# Side-chain substitutions in a minibinder against TusD

Target, the bacterial TusD component (DsrE family) of the TusBCD sulfur relay complex: MHFISRILLAAAIFLGGLNAGFAANTDPLFINMTTSDAHRSTMAIGFGKSQFERGHQLTIFLNDKGVLIASAANKAQFTNQQNMLSELVKKGAVVFVCPTCIKHYGIKESDLLPGLKVSNPDLTGNALFQENTKTLSW

Starting binder, 81 residues in three helices: SELERQLRDLLEPLEEFQTWLEENLGDLSGDAAIFNLRQDVGNAVYNTREALYYLGRDARAVRRYQQMAARHLRRIIKVIT

Co-folded model of the target and the binder:
């Protein structure tokens, strides 16, 4: 795997240049989104998108009723939210879906939007407890 | 420019690593360490590409994308060393 040594060399040069006088805040944002209300969910995702575009790493955890947005079967109700989440995932944001919650609401994993990730405690914990993570609940 | 060359020299092996991860570890998506590594590599690729695109067009955007790429890259290095 020759690309590993090339990554390490290129990274040393790239990161060394950045350390020469560069400091921008990229602290992660973790949004626990528990609602499927159309306006509240749009505001939560939109706030996350705004901070992601400013350079913050973004994780959105669809929890409780928020998992209803994740179902392709609910597209007619959540078209705007689903489009926003899909765009964010394509750009490198992470969207987790609570497995207990989809079971509770009768949503199958096969019905989830592409690019969403069914969570487990290690996945959500690793995202939540990253250094300097800021958390919001909606 | 020197920055352009640095970004291209970084991007190429990251894209190779991304492809390698997809082909060899793509079916281990439930493993947190593998998921995080694949996300970090994918994000490093994305942000490096964006920095290259905005180079000479929007210096503030270049700076933001460089910093995001650097954040992911530091996490990748920690995993692979």
């Amino acid at each position: 795997m020759h690309f590993i040594s090339r990554i390490l060399l290129a990274a040393a040069i790239f990161l060394g240049g950045l350390n020469a006088g560069f400091a921008a805040n990229t602290d992660p944002l973790f949004i626990n989104m528990t609602t499927s209300d159309a306006h509240r969910s749009t505001m939560a995702i939109g706030f996350g998108k705004s901070q992601f575009e400013r350079g913050h790493q973004l994780t959105i955890f669809l929890n409780d009723k928020g998992v209803l947005i994740a179902s392709a079967a609910n597209k007619a109700q959540f078209t705007n939210q689903q489009n926003m989440l899909s765009e964010l995932v394509k750009k490198g944001a992470v969207v987790f879906v609570c497995p207990t919650c989809i079971k509770h609401y009768g949503i199958k994993e096969s019905d989830l939007l592409p690019g969403l990730k069914v969570s487990n405690p290690d996945l959500t914990g690793n995202a939540l407890f990253q250094e300097n993570t800021k958390t919001l609940s909606w | 420019s020197e920055l352009e060359r640095q970004l291209r020299d970084l991007l190429e092996p990251l894209e190779e690593f991304q492809t390698w991860l997809e082909e060899n570890l793509g079916d281990l998506s439930g493993d947190a360490a593998i998921f995080n590594l694949r996300q970090d590599v994918g994000n490093a690729v994305y942000n490096t590409r964006e920095a290259l695109y905005y180079l000479g067009r929007d210096a503030r955007a270049v700076r933001r994308y460089q910093q995001m790429a650097a954040r992911h890259l530091r996490r990748i290095i920690k995993v692979i060393t």

The site has two parts. The target's hydrophobic N-terminal helix, including Phe3, Ile7, Leu8 and Phe14, lies against binder helices 1 and 3. Binder helix 2 meets a patch containing target Lys91, Val94 and Phe96, while helix 3 also reaches loops around target Thr26 and Gly55.

All structures and binding effects here are computed by a model, not measured. Each round alters the baseline, meaning the best design so far, and every substitution is in the binder.

## Round 1: Tyr46→Arg/Ile80→Leu

Tyr46, in helix 2, rests against target Lys91; Ile80, in helix 3, meets target Ile4 and Leu8. Predicted affinity following these substitutions increases greatly over the starting design, and the variant becomes the baseline.

Arg46 keeps the Lys91 contact and adds a hydrogen bond to the target's Lys90 backbone, while Leu80 keeps the same partners. A long hydrogen-bond donor plausibly suits this helix end, although neither substitution is tested alone.

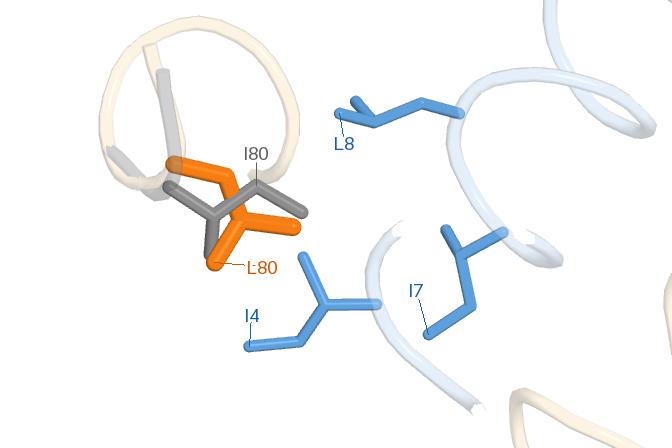
Ile80→Leu beside target Ile4, Ile7 and Leu8, with the old side chain gray, the new one orange and target residues blue. In every panel, a dashed line is a polar contact in that particular model; some don't hold up in repeat predictions, and the text doesn't count them.

## Round 2: Met68→Phe/Arg71→His

In helix 3, Met68 lies against target Thr26, Gly55, His56 and Gln57. Arg71 touches target Thr26 and Pro28 and hydrogen-bonds to the Glu131 backbone. What the pair produces in the model is much weaker binding, so it is discarded.

Phe68 gains Arg54 but loses His56 and Gln57, and His71 makes only a hydrogen bond to Thr26. Rigid rings of these shapes may follow the loops less well than the flexible originals.

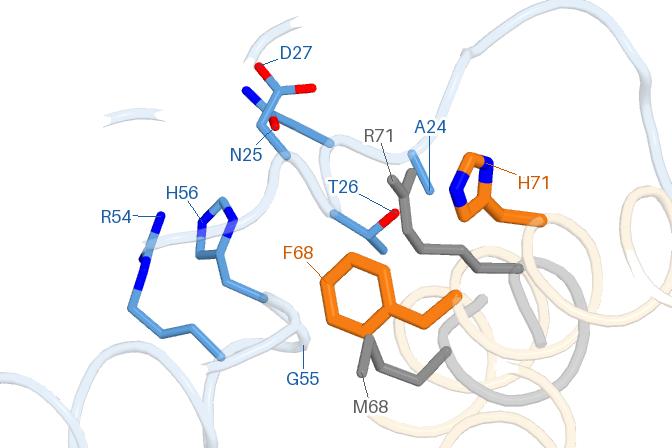
Met68→Phe/Arg71→His near target Thr26, Arg54, Gly55 and His56.

## Round 3: Glu16→Gln/Ile77→Leu

Glu16, in helix 1, touches target Phe3 and forms a salt bridge with Arg6; Ile77, in helix 3, contacts target Leu8 and Ala11. The model suggests that these substitutions leave affinity about where it was, and the baseline stays.

Neutral Gln16 gives up the salt bridge, and Leu77 loses Leu8. Both losses seem tolerable, perhaps because binder Glu12 also pairs with target Arg6 and leucine remains hydrophobic.

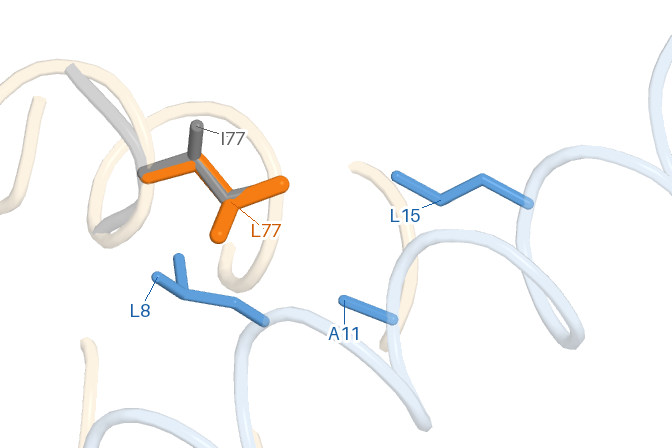
Ile77→Leu beside target Leu8, Ala11 and Leu15.

## Round 4: Gln39→Asn/Asn43→Gln

In helix 2, Gln39 rests on target Val94, and Asn43 hydrogen-bonds to the target's Gly92 backbone. If the binder takes on this exchange, its engagement will likely be severely impaired. The baseline is kept.

Asn39 only grazes the target. Gln43 retains the Gly92 bond, but binder Arg46 switches its bond from Lys90 to Lys91. Since both positions remain amides, side-chain length probably matters here.

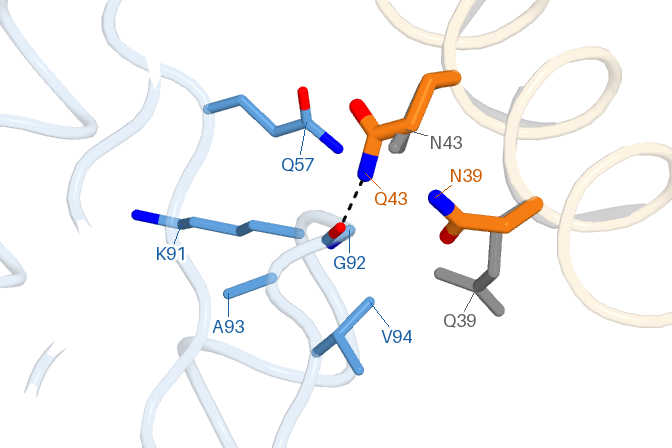
Gln39→Asn/Asn43→Gln near target Lys91, Gly92 and Val94.

## Round 5: Arg46→Asp/Gln67→Phe

Arg46 engages target Lys90 and Lys91, while Gln67, in helix 3, touches target Ala23 and Ala24. According to the prediction, this variant binds far worse than the baseline, and it is dropped.

The short Asp46 makes no stable contact. Phe67 adds target Leu18, yet binder Arg64 loses target Arg54. The ring may sit awkwardly against the loop, but this round cannot separate that from the loss of arginine.

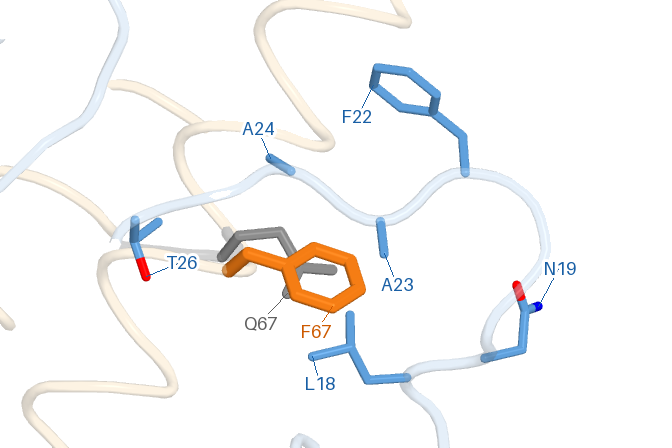
Gln67→Phe near target Leu18, Ala23 and Ala24.

## Round 6: Asn43→Met/Arg46→Tyr

Asn43 and Arg46 donate hydrogen bonds to the target backbone at Gly92 and Lys90, respectively. Introducing these substitutions sharply lowers predicted affinity, and neither is kept.

The model cannot place the variant reliably, so its contacts are unknown. Methionine's side chain cannot donate a hydrogen bond, and removing both original donors may leave helix 2 poorly anchored.

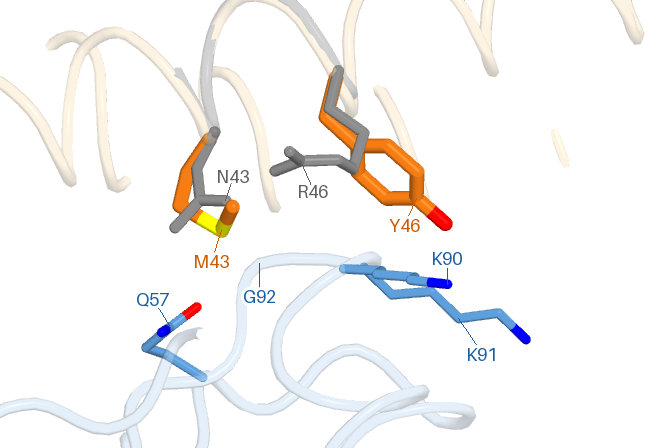
Asn43→Met/Arg46→Tyr laid onto the earlier design's pose, near target Lys90, Lys91 and Gly92.

## Round 7: Leu37→Phe/Arg46→Tyr

Leu37, in helix 2, has no stable target contact, whereas Arg46 meets target Lys90 and Lys91. Computed affinity following these substitutions decreases steeply relative to the baseline, which stands.

Tyr46 touches Lys91 without the backbone bond, and Phe37 remains off the interface. The missing bond is a plausible cause, though the larger Phe37 could also disturb the binder's own packing.

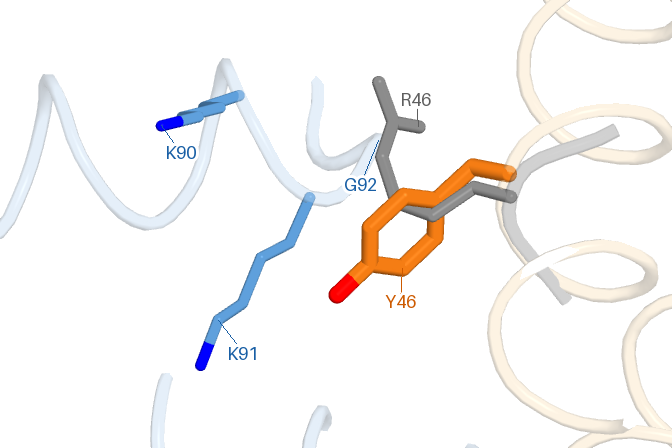
Arg46→Tyr beside target Lys90, Lys91 and Gly92.

## Round 8: Met68→Ala/Leu73→Val

Met68 spans the target loops at Thr26 and Gly55 to Gln57; Leu73, also in helix 3, meets target Ala11 and Phe14. What shortening both produces is much weaker predicted binding, and the variant is set aside.

Ala68 only brushes Thr26 and Gly55, while Val73 trades Phe14 for Leu15. The smaller side chains probably leave hydrophobic space unfilled.

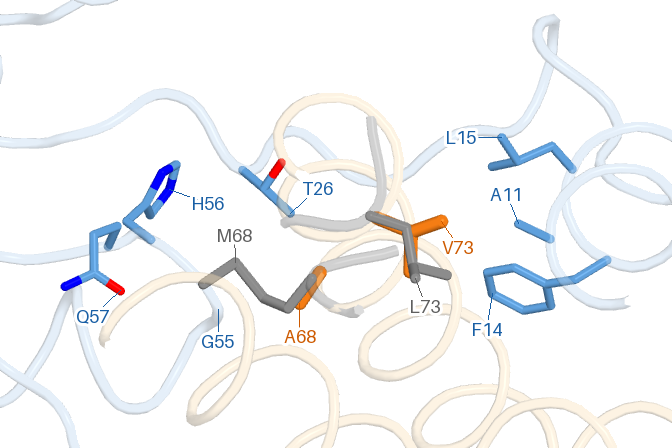
Met68→Ala/Leu73→Val near target Ala11, Phe14, Leu15, Thr26 and Gly55.

## Round 9: Arg71→Tyr/Leu80→Ile

Arg71 touches target Thr26 and Pro28 and bonds to the Glu131 backbone; Leu80 meets target Ile4 and Leu8. The model suggests that these substitutions leave affinity higher than before. The variant becomes the baseline, carrying Arg46 forward.

Tyr71 lies against Thr26 and Gln57 and hydrogen-bonds to Gln130, while the restored Ile80 keeps the same partners. Tyrosine's broad ring and polar tip probably suit these polar loops, although Ile80 may contribute.

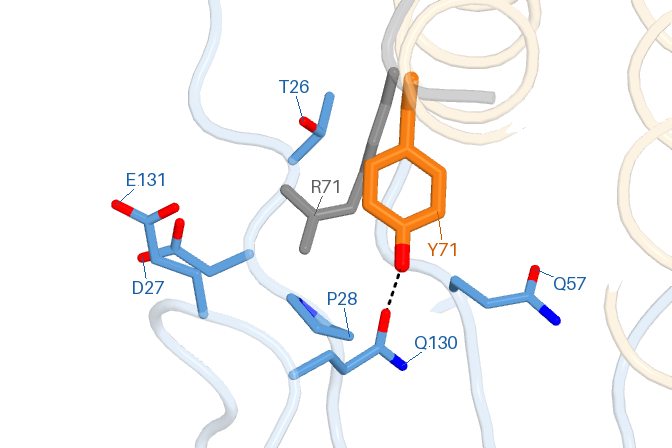
Arg71→Tyr among target Thr26, Pro28, Gln57, Gln130 and Glu131.

## Round 10: Pro13→Gly/Tyr71→Phe

Pro13, in helix 1, sits against target Phe3, Arg6 and Ile7; Tyr71 contacts target Thr26, Gln57 and Gln130. If the binder takes on both substitutions, its engagement will likely be impaired, so the baseline stays.

Gly13 hardly reaches the target, and neighbouring binder Leu14 and Glu16 lose packing contacts. Phe71 touches Pro28 and Gln57 but lacks the hydroxyl that bonded to Gln130. Either loss could explain the decline.

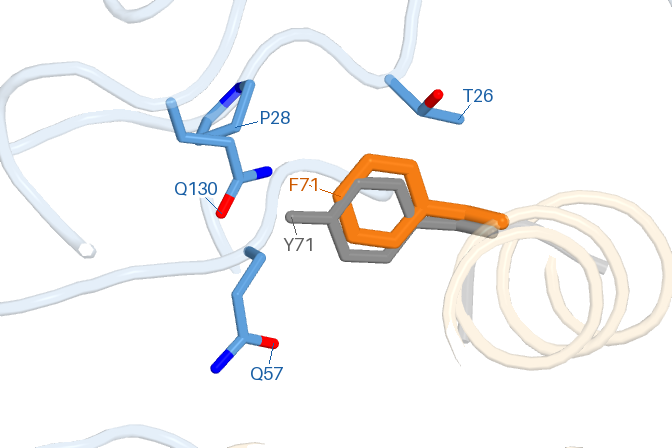
Tyr71→Phe near target Thr26, Pro28, Gln57 and Gln130.

## Round 11: Gly30→His/Asp31→Met

In the loop before helix 2, Gly30 grazes target Lys117 and Asn120, and Asp31 has no stable contact. According to the prediction, the variant binds about as well as the baseline, which is retained.

His30 makes the same glancing contacts, and Met31 stays off the interface. These side chains seem too peripheral to matter much.

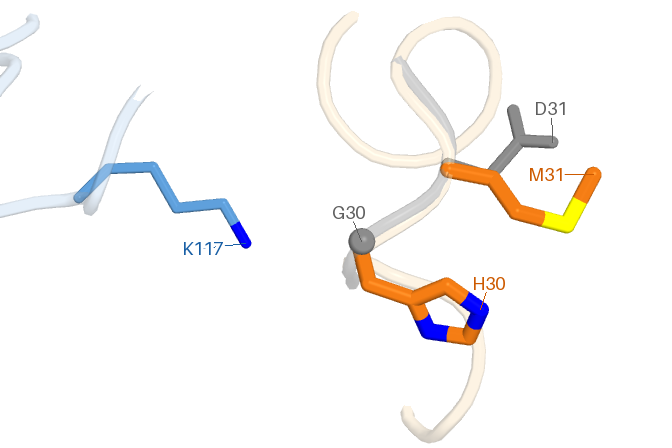
Gly30→His/Asp31→Met near target Lys117.

## Round 12: Gly30→His/Gln67→Gly

Gly30 lies at the edge of the site, near target Lys117 and Asn120, and Gln67 touches target Ala24. Introducing these substitutions keeps predicted affinity roughly level, and they are not adopted.

His30 again adds little. Gly67 loses Ala24 and only brushes Thr26, while binder Arg63 picks up target Phe22. The Gln67 side chain appears dispensable.

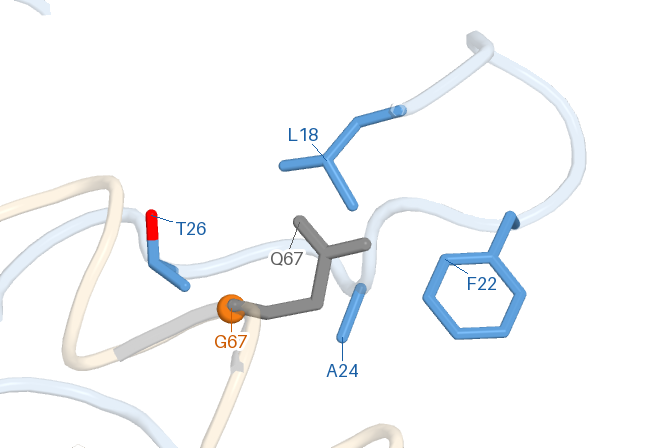
Gln67→Gly near target Phe22, Ala24 and Thr26.

## Round 13: Arg64→Tyr/Arg75→Phe

In helix 3, Arg64 hydrogen-bonds to the target's Glu53 backbone and touches Arg54; Arg75 hydrogen-bonds to target Gln130. Modelled affinity following these substitutions decreases greatly, and the baseline stands.

The binder shifts position. Tyr64 meets Thr26 and Gly55, and Phe75 reaches Val94, Phe96, Lys117 and Leu123, the patch that binder Phe35 occupies in the baseline. Binder Ser29 and Ala32 lose contacts. The new ring at 75 may compete for that patch and displace helix 2.

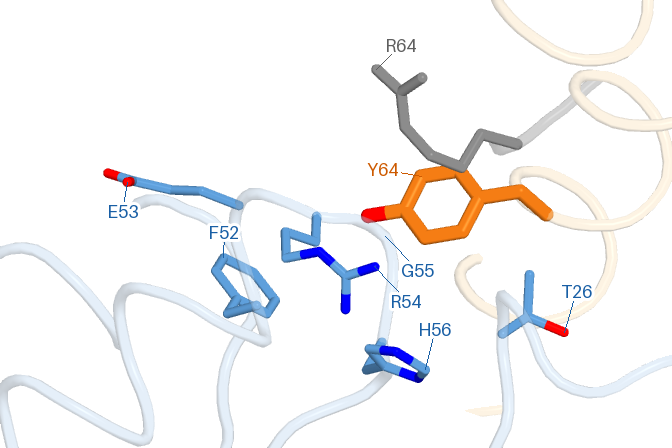
Arg64→Tyr near target Thr26, Glu53, Arg54 and Gly55.

## Round 14: Phe35→Tyr/Arg64→Ile

Phe35, in helix 2, lies against target Val94, Phe96, Lys117 and Leu123; Arg64 engages target Glu53 and Arg54. What the pair produces in the model is essentially unaltered binding, so the baseline is kept.

Tyr35 retains its partners except Val94, and Ile64 makes only glancing contacts. The ring at 35 probably preserves the main packing, while the Arg64 bond appears unnecessary.

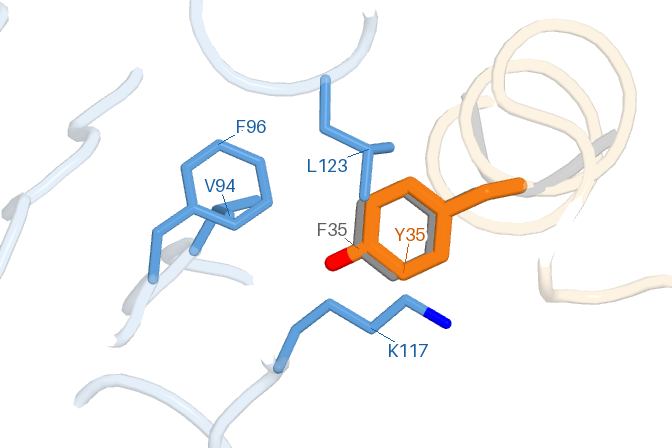
Phe35→Tyr against target Val94, Phe96, Lys117 and Leu123.

## Round 15: Arg46→Asp/Gln67→Asn

Arg46 contacts target Lys90 and Lys91, and Gln67 touches target Ala24. The model suggests that these substitutions leave affinity about where it was. Neither is carried forward.

Asp46 again makes no stable contact, but Asn67 hydrogen-bonds to the target backbone at Phe22 and Ala24 and packs against Ala23 and Ala24. These bonds may offset the loss, or Arg46 may matter less once Tyr71 is present. The contrast with round 5 suggests that a small amide suits position 67 better than a ring, though the baselines differ.

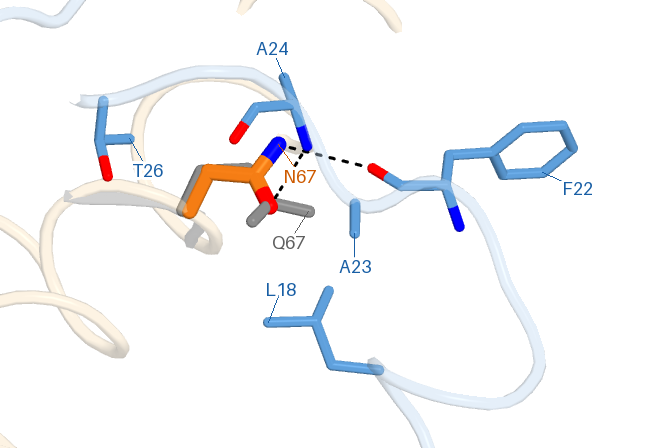
Gln67→Asn beside target Phe22, Ala23 and Ala24.

## Round 16: Gln39→Phe/Arg64→Asp

Gln39 rests on target Val94, while Arg64 meets target Glu53 and Arg54. If the binder takes on these substitutions, its engagement will likely be severely impaired, and the variant is discarded.

No reliable binding arrangement emerges. Since isoleucine is tolerated at 64, losing arginine is probably not enough to explain this. Phe39 may be too bulky, or Asp64 may be repelled by target Glu53.

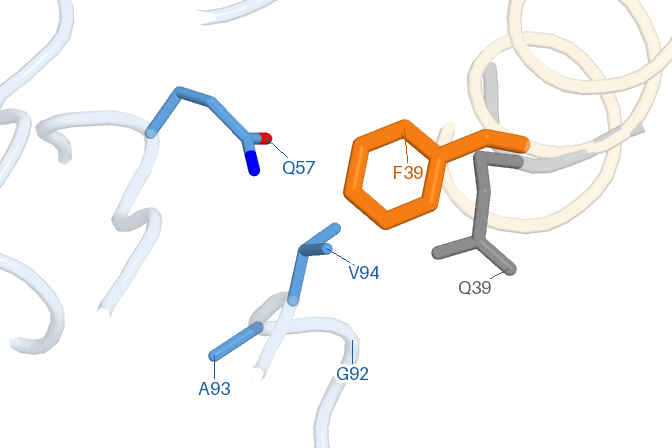
Gln39→Phe near target Gln57, Gly92 and Val94.

## Round 17: Arg46→Asn/His72→Thr

Arg46 bonds to the target's Lys90 backbone and touches Lys91; His72, in helix 3, lies against target Gln57. According to the prediction, this variant binds far worse than the baseline, which stays.

Asn46 bonds to the Lys91 backbone instead, and Thr72 has no stable contact. Binder Ser29, Ala32 and Met68 also lose contacts. Because round 15 tolerates losing Arg46, suspicion falls on Thr72, which is smaller than histidine and less suited to a helix, but its effect is not isolated.

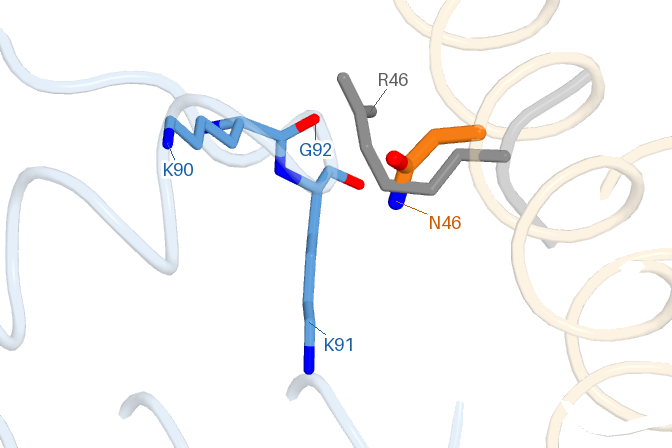
Arg46→Asn beside target Lys90, Lys91 and Gly92.

## Round 18: Leu7→Lys/Gln66→Leu

Leu7, in helix 1, and Gln66, in helix 3, both touch target Phe14, and Gln66 also meets Leu18. Introducing these substitutions lowers predicted affinity, and they are dropped.

Lys7 makes no stable contact, while Leu66 keeps Phe14 and trades Leu18 for Phe22. Binder Glu12 also loses its salt bridge to target Arg6. A charged side chain is probably a poor partner for Phe14 and may loosen helix 1.

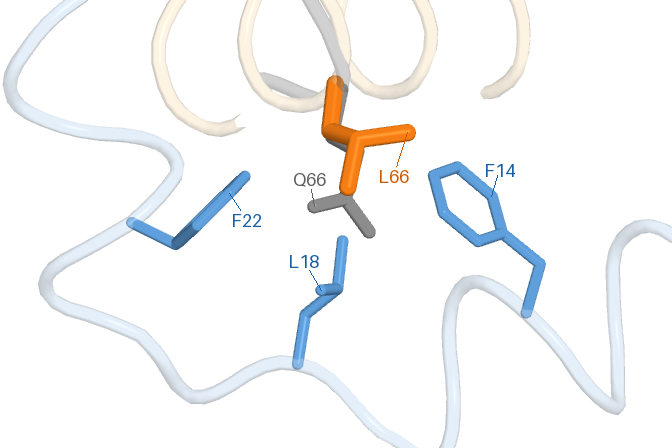
Gln66→Leu near target Phe14, Leu18 and Phe22.

## Round 19: Glu12→Asp/Arg74→Glu

Glu12, in helix 1, forms a salt bridge with target Arg6; Arg74, in helix 3, lies against target Leu15. Predicted affinity following these substitutions decreases relative to the baseline, which is retained.

Asp12 only grazes Arg6, and Glu74 scarcely reaches Leu15. Both side chains are shorter, so lost reach is a likely cause, although the charge reversal at 74 may contribute.

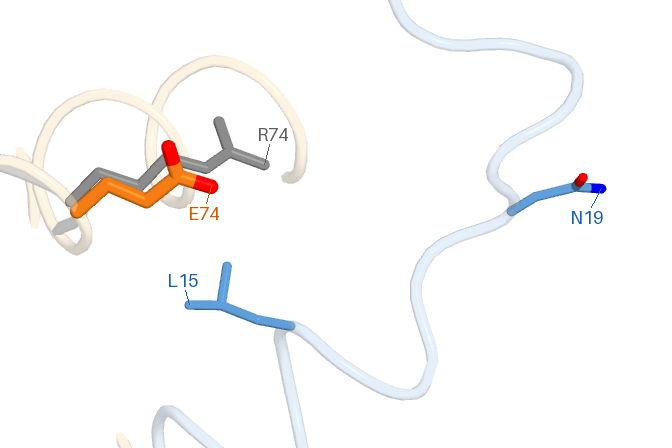
Arg74→Glu near target Leu15 and Asn19.

## The resulting design

The best design overall comes from round 9. It differs from the start by Tyr46→Arg/Arg71→Tyr and is predicted to bind far better, with a confidently modelled interface.

Final sequence: SELERQLRDLLEPLEEFQTWLEENLGDLSGDAAIFNLRQDVGNAVRNTREALYYLGRDARAVRRYQQMAAYHLRRIIKVIT

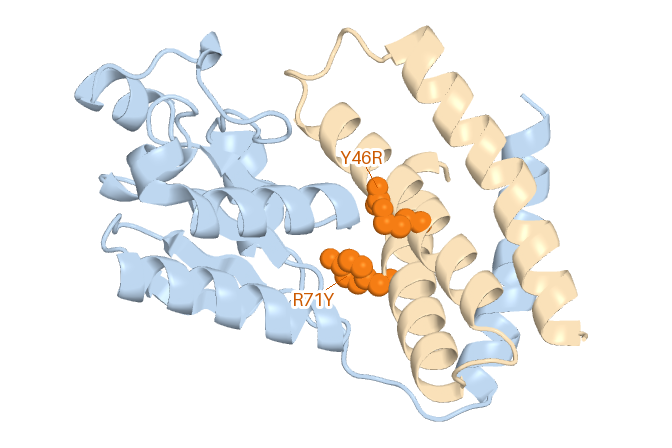
The final complex, with the target pale blue, the binder pale orange and the side chains that differ from the start as orange spheres.

## What the predictions favor against TusD

Because the substitutions come in pairs, preferences at single positions are inferences. Along the target's N-terminal helix, the predictions favor a hydrophobic face formed by binder Leu7, Leu10, Pro13, Leu14, Phe17, Trp20, Leu73 and isoleucine or leucine at 77 and 80. Glu12 and Arg74 supply the reach to meet target Arg6 and Leu15.

On binder helix 2, they favor an aromatic ring at 35 over target Phe96 and Leu123, Gln39 against Val94, and Asn43 bonded to the Gly92 backbone. Arg46 is the preferred partner for the target's Lys90 backbone, though aspartate is tolerated alongside Asn67.

At the target loops, they favor flexible Met68, Tyr71 with its hydroxyl directed at target Gln130, and retention of His72 and Arg75. Binder positions 30 and 31 are permissive, 16 accepts glutamine, 64 isoleucine, and 67 glycine or asparagine.

The changes to avoid are those found in variants with weaker predicted binding: shortened side chains at 12, 13, 39, 68 and 72 to 74, lengthening at 43, a charge at 7, and phenylalanine at 39, 67, 68 or 75.